# Nanobody variants against a helical face of a phage envelope protein

The surface that this nanobody covers on its target, a phage envelope protein from a bacterial source, is mostly helical. One helix lies near the start of the chain, a second follows after a short loop, and the C-terminal tail runs beside the second. The sequence shown may be a single domain of the protein.

Target sequence: MDNHKISVAKACLEGAECNTMNFPQIVGTLMAEGFEGYIIDFRRGAATYYLPDGDSADLPTHKIDVPVSASFDPAPIQAAIKEAQQLVPGYTYAGFCRKVAAAGCAGYVVSFSGRRALYFGRTAETHVEHFPS

The binder is a VHH of 121 residues, with this starting sequence: DVQLVESGGGLVQAGGSLRLSCAASGFISNLLISYWGRQAPGKGREWVSDIIEKTGYTYYASSVKGRFTISRDNAKNTLYLQMNNLKPEDTALYYCVKFYLRESWSFDDVWGQGTQVTVSS

The predicted pose of the binder on its target:
């Protein structure tokens, strides 16, 4: 992956972690640069960004300071997603990550071509959120 | 409909400078990324430089880094490319593109027609 694409992915990751970009802004910017999706892994503290030809880049994320729960509880995960979608007062990306990890979310996959995010647990249980039409 | 109009191109000798402008016909809210691309005759499109609007981070192709500077004037809805120490291989049609978020999850782009830059030996 060329250094320009890596730098854009890095800027979008920073935008999320510093709360300067919201989720649609991050997705739109990555799509404009030709990415097809990305994966966040909370246990590794890593983000992987993919191009359509299968090329990828790994970036380190800020680590969350709570363990990922062994049990997957979709109710608090869904609630945290709704808070993020509504940009409730006091919302932060770090707060979202802590909430979903405590509820058993080990990471998530964002597919631009699939227009969805898939939240997965240590048990391989999942919750899928589709992008709005 | 917002339109982009580039200007500032022309014929210049090697080592010279030009400043390109890309004026938008109206305000574009929620800009995501603005960039300059170029296309030499008989060649594919080449990315030149961009700016991520929310963070202000700027990026440059290695072939132009240190010689070109992207900037913007949001009050004038104008994107700029300052081109210094121009070389014959910089000869191309230069165009601007803006990507923006119209509504939640409604992504759009707009392209200018381009301005010709010709650098003579």
């Amino acid at each position: 992956m060329d250094n320009h694409k890596i730098s854009v992915a890095k800027a979008c990751l920073e935008g999320a972690e510093c709360n300067t970009m919201n989720f649609p802004q991050i997705v739109g910017t990555l799509m404009a640069e030709g990415f097809e999706g990305y994966i966040i892994d909370f246990r590794r503290g890593a983000a992987t960004y993919y191009l359509p030809d299968g090329d990828s880049a790994d970036l380190p994320t800020h680590k969350i300071d709570v363990p990922v729960s062994a049990s997957f509880d979709p109710a608090p995960i869904q609630a945290a997603i709704k808070e993020a979608q509504q940009l409730v007062p006091g919302y932060t990306y770090a707060g979202f990550c802590r909430k979903v990890a405590a509820a058993g979310c080990a990471g998530y996959v964002v597919s631009f071509s699939g227009r969805r995010a898939l939240y997965f647990g240590r048990t391989a249980e999942t919750h899928v959120e589709h992008f709005p039409s | 409909d917002v339109q982009l109009v580039e200007s500032g191109g022309g014929l210049v000798q090697a080592g010279g400078s030009l400043r390109l402008s890309c004026a938008a016909s109206g305000f574009i809210s929620n800009l995501l990324i603005s960039y300059w691309g170029r296309q030499a005759p008989g060649k594919g499109r080449e990315w030149v430089s961009d700016i991520i609007e929310k963070t202000g981070y700027t990026y440059y192709a290695s072939s132009v880094k240190g010689r070109f500077t992207i900037s913007r004037d949001n009050a004038k809805n104008t994107l700029y490319l300052q081109m210094n120490n121009l070389k014959p291989e910089d000869t191309a049609l230069y165009y601007c593109v803006k990507f923006y978020l119209r509504e939640s999850w409604s992504f759009d782009d707009v392209w200018g027609q381009g301005t010709q830059v010709t650098v003579s030996s």

Residues are numbered sequentially along each chain, without an antibody numbering scheme. All structures and outcomes are computed rather than measured, and each effect reflects how a predicted interface is rated.

In the starting model, CDR2 lies along H4, S7, V8 and A11 of the target's first helix and reaches target E14, M21 and Q25. CDR1 meets the second helix at target Q25, G28 and E33. CDR3 covers that helix from target F23 to A32 and extends to F131 and P132 in the tail. Mutations are always in the binder, and each design is made from and compared with the reference, meaning the best design so far.

## The edges of CDR1 and CDR3

With S29P, computed binding goes up. Neither serine nor proline at this CDR1 position makes a lasting contact with the target, but the neighboring binder residue N30 gains a hydrogen bond to target Q25. Proline restricts the backbone, so it may help by settling the loop in a shape that suits the second helix. This design becomes the reference.

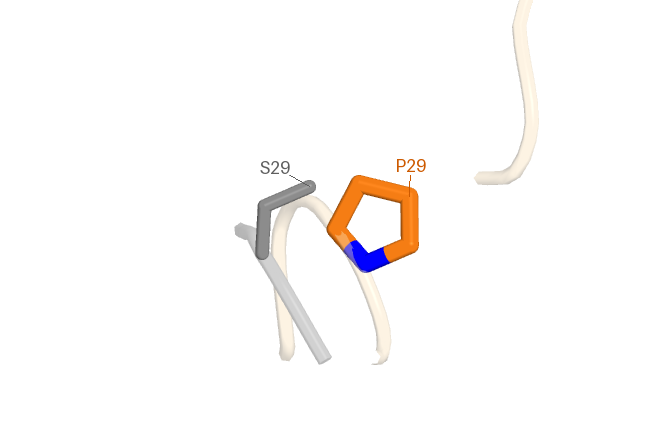
S29P, with no target residue near enough to draw; close-ups show the old side chain in gray, the new one in orange and target residues in blue. The close-ups each come from a single predicted structure, whose polar contacts are dashed; the discussion ignores those that don't recur across predictions.

S104G sends computed binding down. The CDR3 serine has no consistent partner, and glycine only grazes target R115, P132 and S133. The hydrogen bond from binder N30 to target Q25 also disappears. A looser backbone next to binder W105 is a possible cause, and the serine stays.

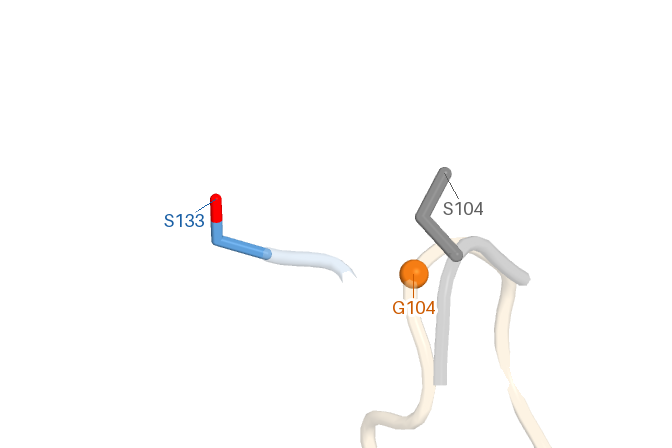
S104G beside target S133.

## Nonpolar contacts on the two helices

For I52F + W105F, computed binding goes down sharply, and the nanobody can no longer be placed with confidence. In the reference, I52 of CDR2 rests against target V8 and T29, spanning both helices, while W105 of CDR3 lies against target F23, P24, V27, F131 and P132. Phenylalanine may be too bulky for the first site and too small for the second, but this design cannot separate the two effects.

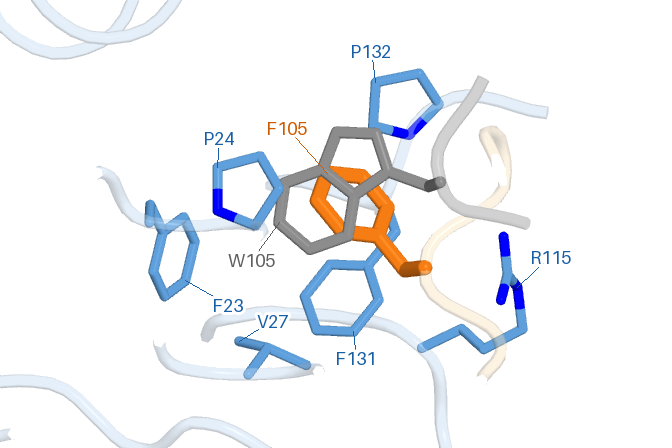
W105F laid onto the reference pose, with target F23, P24, V27, R115, F131 and P132.

I33S also takes computed binding far down, leaving no reliable model of the complex. This CDR1 isoleucine sits against target T29 and E33. Both are polar, yet both offer carbon surface that a branched nonpolar side chain can cover. Serine is probably too short and too polar to do that job.

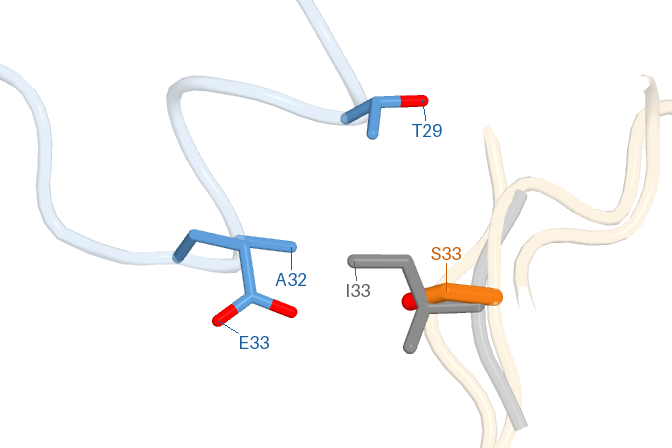
I33S overlaid on the reference pose near target T29, A32 and E33.

Under I52F + K54G, both in CDR2, computed binding falls steeply and the binder's position becomes uncertain. Glycine removes the long side chain that lies along target M21 and Q25, while phenylalanine again puts a ring near target V8 and T29. Since both designs containing I52F fare badly, crowding there is plausible, though neither tests that mutation alone.

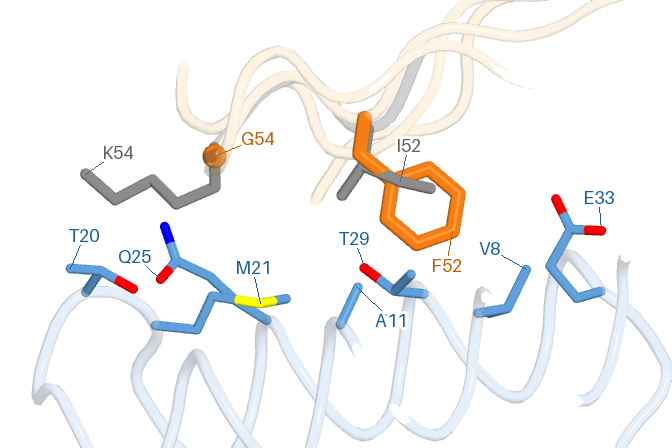
I52F + K54G with target V8, A11, T20, M21, Q25, T29 and E33.

## CDR3, from its tip to its base

W105D brings computed binding down by a wide margin, and no dependable pose emerges. Here the tryptophan is the only residue changed. Its broad ring covers a nonpolar patch formed by target F23, P24 and V27 on the helix and F131 and P132 on the tail. Aspartate offers little surface and a charge that is costly to bury, which likely explains the loss.

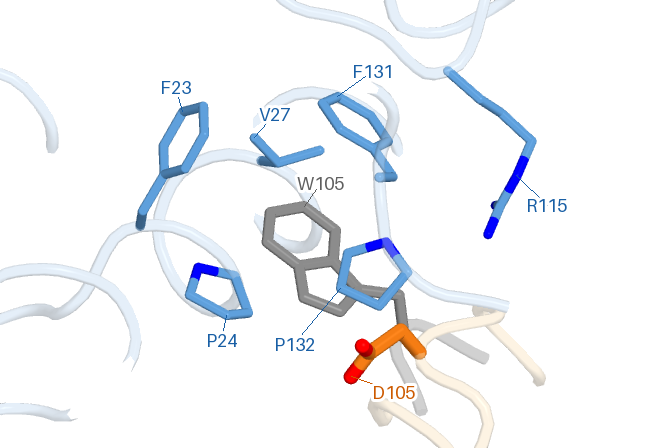
W105D placed on the reference pose among target F23, P24, V27, R115, F131 and P132.

With S104E + W105N, computed binding again goes far down, with no settled arrangement of the two proteins. Asparagine is neutral, but it is still small and polar beside the target's phenylalanines and prolines. The result fits a need for a large nonpolar ring at binder position 105, although the new charge at 104, where serine had no regular contact, may contribute.

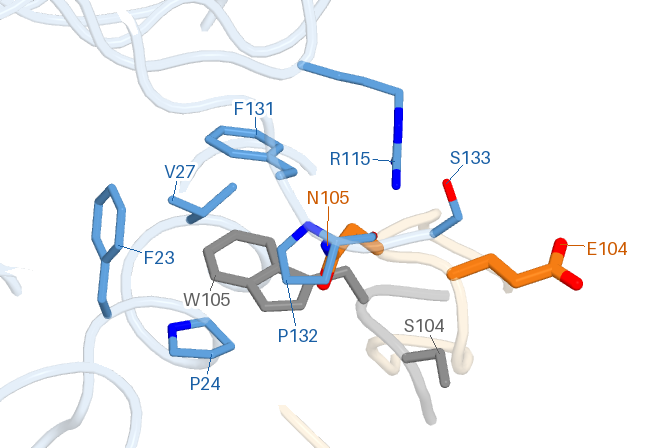
S104E + W105N on the reference pose, with target F23, P24, V27, R115, F131, P132 and S133.

D109F lowers computed binding greatly, and the predicted complex becomes unreliable. The aspartate, near the end of CDR3, has no stable contact with the target, so the contacts do not explain this result. It may support the shape of the loop.

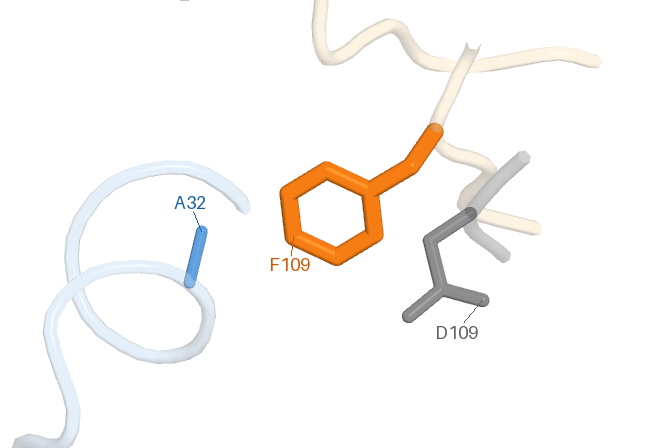
D109F with target A32.

Computed binding goes down a long way with F99R. Phenylalanine at the base of CDR3 rests on target A32, and arginine keeps that contact while adding a hydrogen bond to its backbone. Elsewhere, the backbone of binder S104 gains a bond to target R115, but binder F107 shifts from target V27 and G28 to A32, and binder N30 loses its bond to target Q25. The added hydrogen bonds apparently do not make up for disturbed packing and a charge at a nonpolar spot.

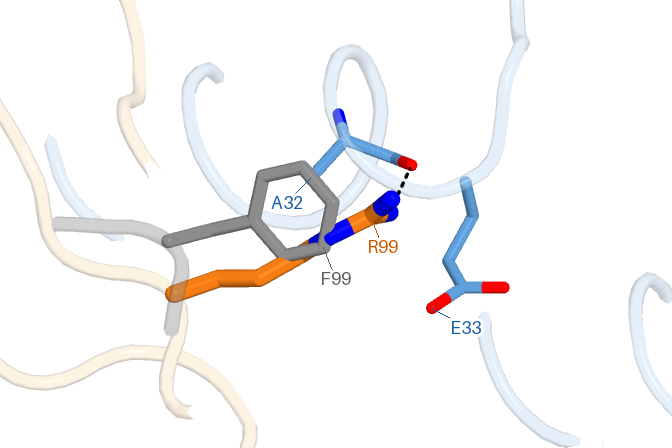
F99R next to target A32 and E33.

## The first helix and the adjoining face of the second

D50Y + K54T moves computed binding down. In CDR2, D50 hydrogen-bonds to target H4 but sits close to the like charge of target E33. Tyrosine removes that repulsion, lies against target H4 and V8, and bonds to E33, while threonine keeps the lysine's contacts with target M21 and Q25. However, binder I33, Y57 and Y59 lose their packing against target E33, E14 and H4, respectively. These losses may outweigh the local gains, though neither mutation can be blamed alone.

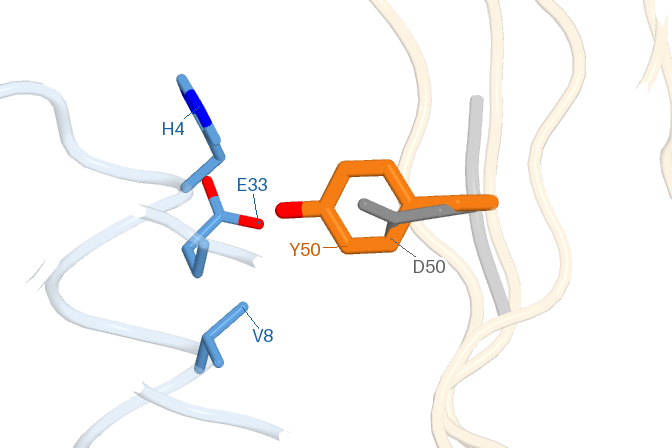
D50Y among target H4, V8 and E33.

After L32G + F99L, computed binding is far down and the nanobody has no clear placement. Binder L32 covers target Q25 and G28, and binder F99 covers target A32. Glycine and alanine leave a helix surface shallow, so the binder probably needs sizable side chains to reach it. Both mutations remove bulk, and their shares in the loss are unknown.

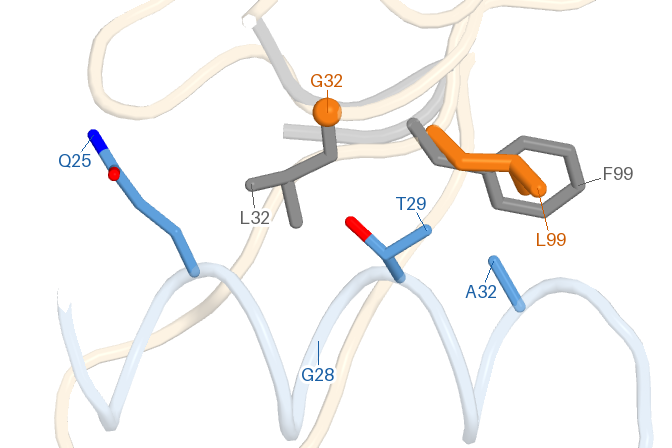
L32G + F99L set on the reference pose, with target Q25, G28, T29 and A32.

I52G drives computed binding steeply down, with no trustworthy pose. Removing the side chain would leave a gap between target V8 and T29. Taken with the phenylalanine designs, this suggests that the site suits a medium-sized aliphatic residue, with firmer evidence against shrinking it than against enlarging it.

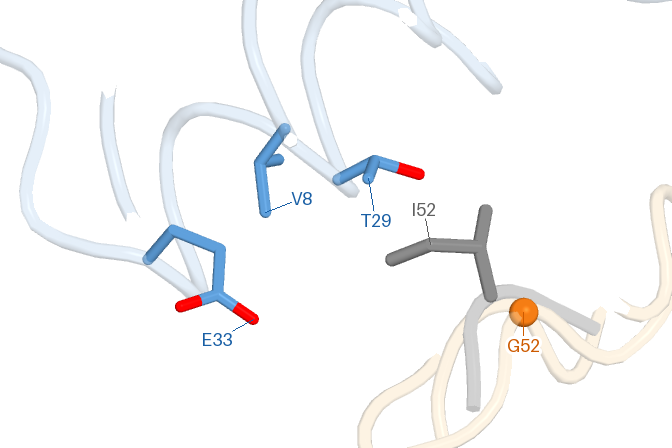
I52G superimposed on the reference pose near target V8, T29 and E33.

With Y57N, computed binding goes up. The CDR2 tyrosine lies against target A11 and E14 and hydrogen-bonds to E14, whereas asparagine only brushes A11. The bond from binder N30 to target Q25 is lost too, so the contacts do not account for the gain. A smaller residue at this edge may let the rest of the loop sit more comfortably. The reference now carries S29P + Y57N.

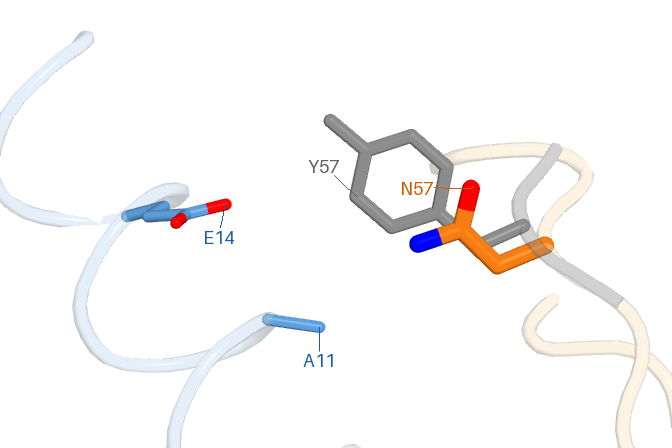
Y57N beside target A11 and E14.

## The loops around the second helix

R102S takes computed binding down sharply, and the prediction no longer settles on a complex. This CDR3 arginine has no persistent partner on the target, so no lost contact explains the fall. As with binder D109, a role in the loop's structure or charge balance is possible.

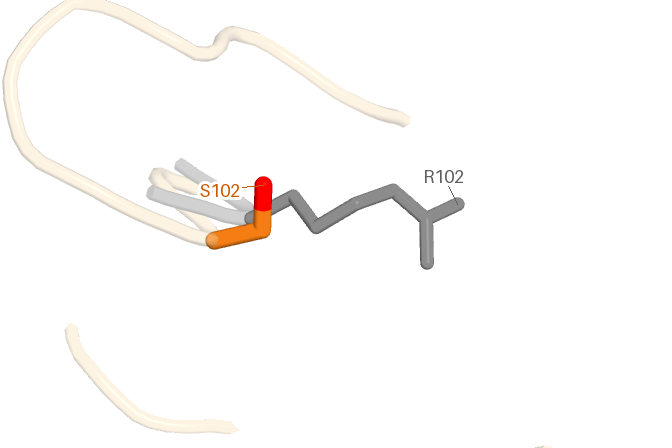
R102S, with no target residue close enough to be shown.

For I33R, computed binding goes far down. Isoleucine touches target T29, A32 and E33 in the current reference. Arginine stays against A32, hydrogen-bonds to its backbone and forms a salt bridge with E33, but gives up T29. Since serine also fares badly here, compact nonpolar packing seems to matter more than pairing with the nearby charge.

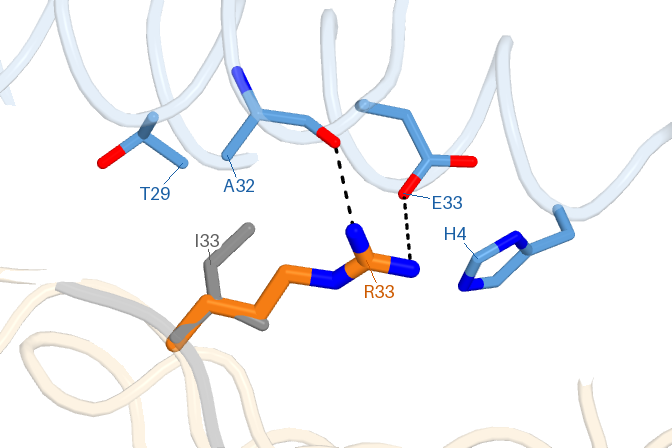
I33R with target H4, T29, A32 and E33.

S106K + F107V sends computed binding up. In CDR3, valine keeps the phenylalanine's contacts with target G28 and M31 and trades V27 for A32. Lysine, replacing a serine with no regular contact, only skims target R115.

The surrounding interface adjusts as well. Binder S104 gains a backbone hydrogen bond to target R115 and contact with S133, and binder T55 meets target M21. Binder L32 and L101 leave target Q25, and binder W105 leaves target V27. The smaller valine may let CDR3 settle toward the tail, but neither mutation is tested alone. Both pass into the reference.

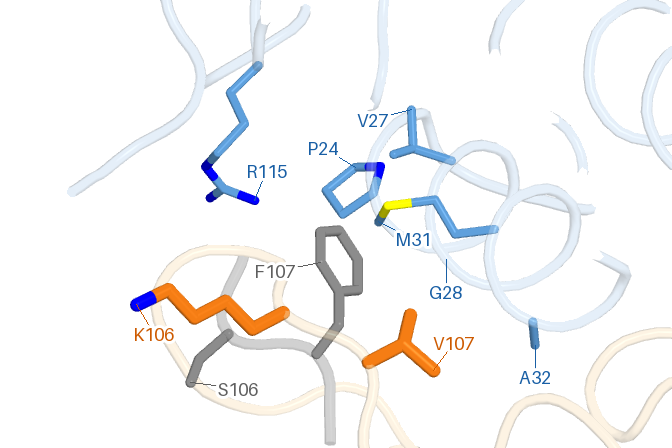
S106K + F107V with target P24, V27, G28, M31, A32 and R115.

Computed binding drops a long way with N57Y + V107K. The restored tyrosine regains its contacts with target A11 and E14, while lysine keeps target M31 and A32 but loses G28. Binder Y59 and S104 lose their packing against target V8 and S133, respectively, and binder L32 returns to target Q25. Tyrosine has already ranked below asparagine, and a charge on this nonpolar stretch of helix plausibly adds to the cost.

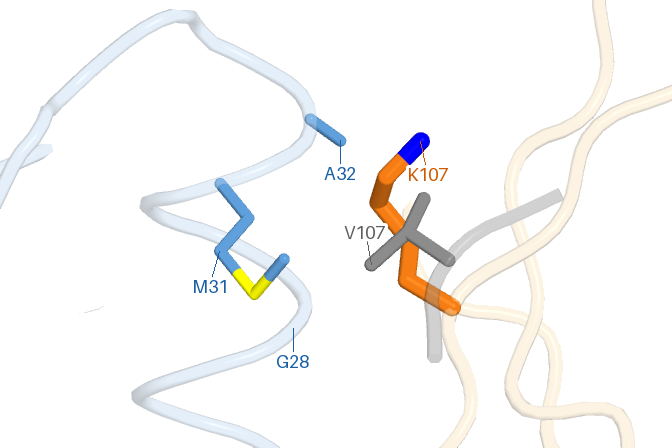
V107K against target G28, M31 and A32.

D50G pulls computed binding far down and leaves the binding mode unresolved. Glycine relieves the like-charge pairing with target E33 but removes the hydrogen bond to target H4. The design with tyrosine here still touches H4 and suffers a smaller loss, which suggests that reaching this histidine matters more than avoiding the repulsion.

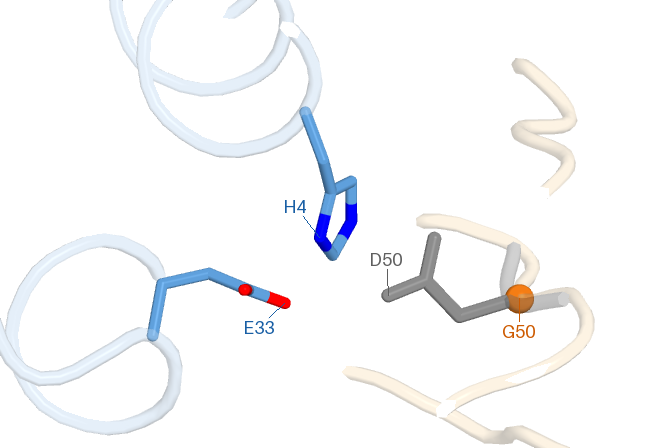
D50G laid onto the reference pose beside target H4 and E33.

## The whole interface

The best design overall is S29P + Y57N + S106K + F107V, whose computed binding is far above that of the starting design and whose interface is predicted with confidence.

Its sequence: DVQLVESGGGLVQAGGSLRLSCAASGFIPNLLISYWGRQAPGKGREWVSDIIEKTGNTYYASSVKGRFTISRDNAKNTLYLQMNNLKPEDTALYYCVKFYLRESWKVDDVWGQGTQVTVSS

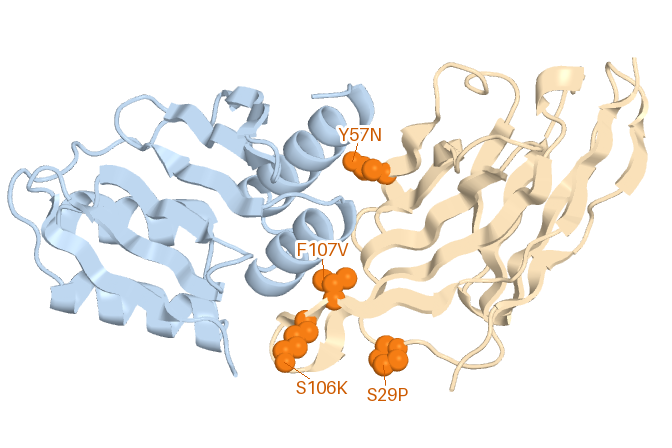
The whole final complex, with the target in pale blue, the binder in pale orange and the side chains of S29P + Y57N + S106K + F107V as orange spheres.

The predictions favor a binder that covers both helices with well-fitted nonpolar side chains. That means tryptophan at 105 against target F23, P24, F131 and P132, isoleucine at 52 between target V8 and T29, and isoleucine at 33 against target T29 and E33. Binder L32, F99 and V107 cover the stretch formed by target G28, M31 and A32, although the evidence for positions 32 and 107 comes only from paired mutations.

On the first helix, the predictions favor keeping binder D50 bonded to target H4, beside binder W47 and Y59, which are never varied. Binder K54 lies along target T20, M21 and Q25, with its separate contribution untested. At the edges of the binder, the preferred residues are proline at 29, asparagine at 57, and lysine at 106 together with valine at 107.

The models argue against small polar residues at 105, glycine at 50, 52 or 104, and serine at 33. They also disfavor arginine at 33 or 99, even though it adds polar bonds, and probably lysine at 107. Binder R102 and D109 are best retained, since the one replacement tried for each sharply lowers computed binding although neither holds a steady contact with the target.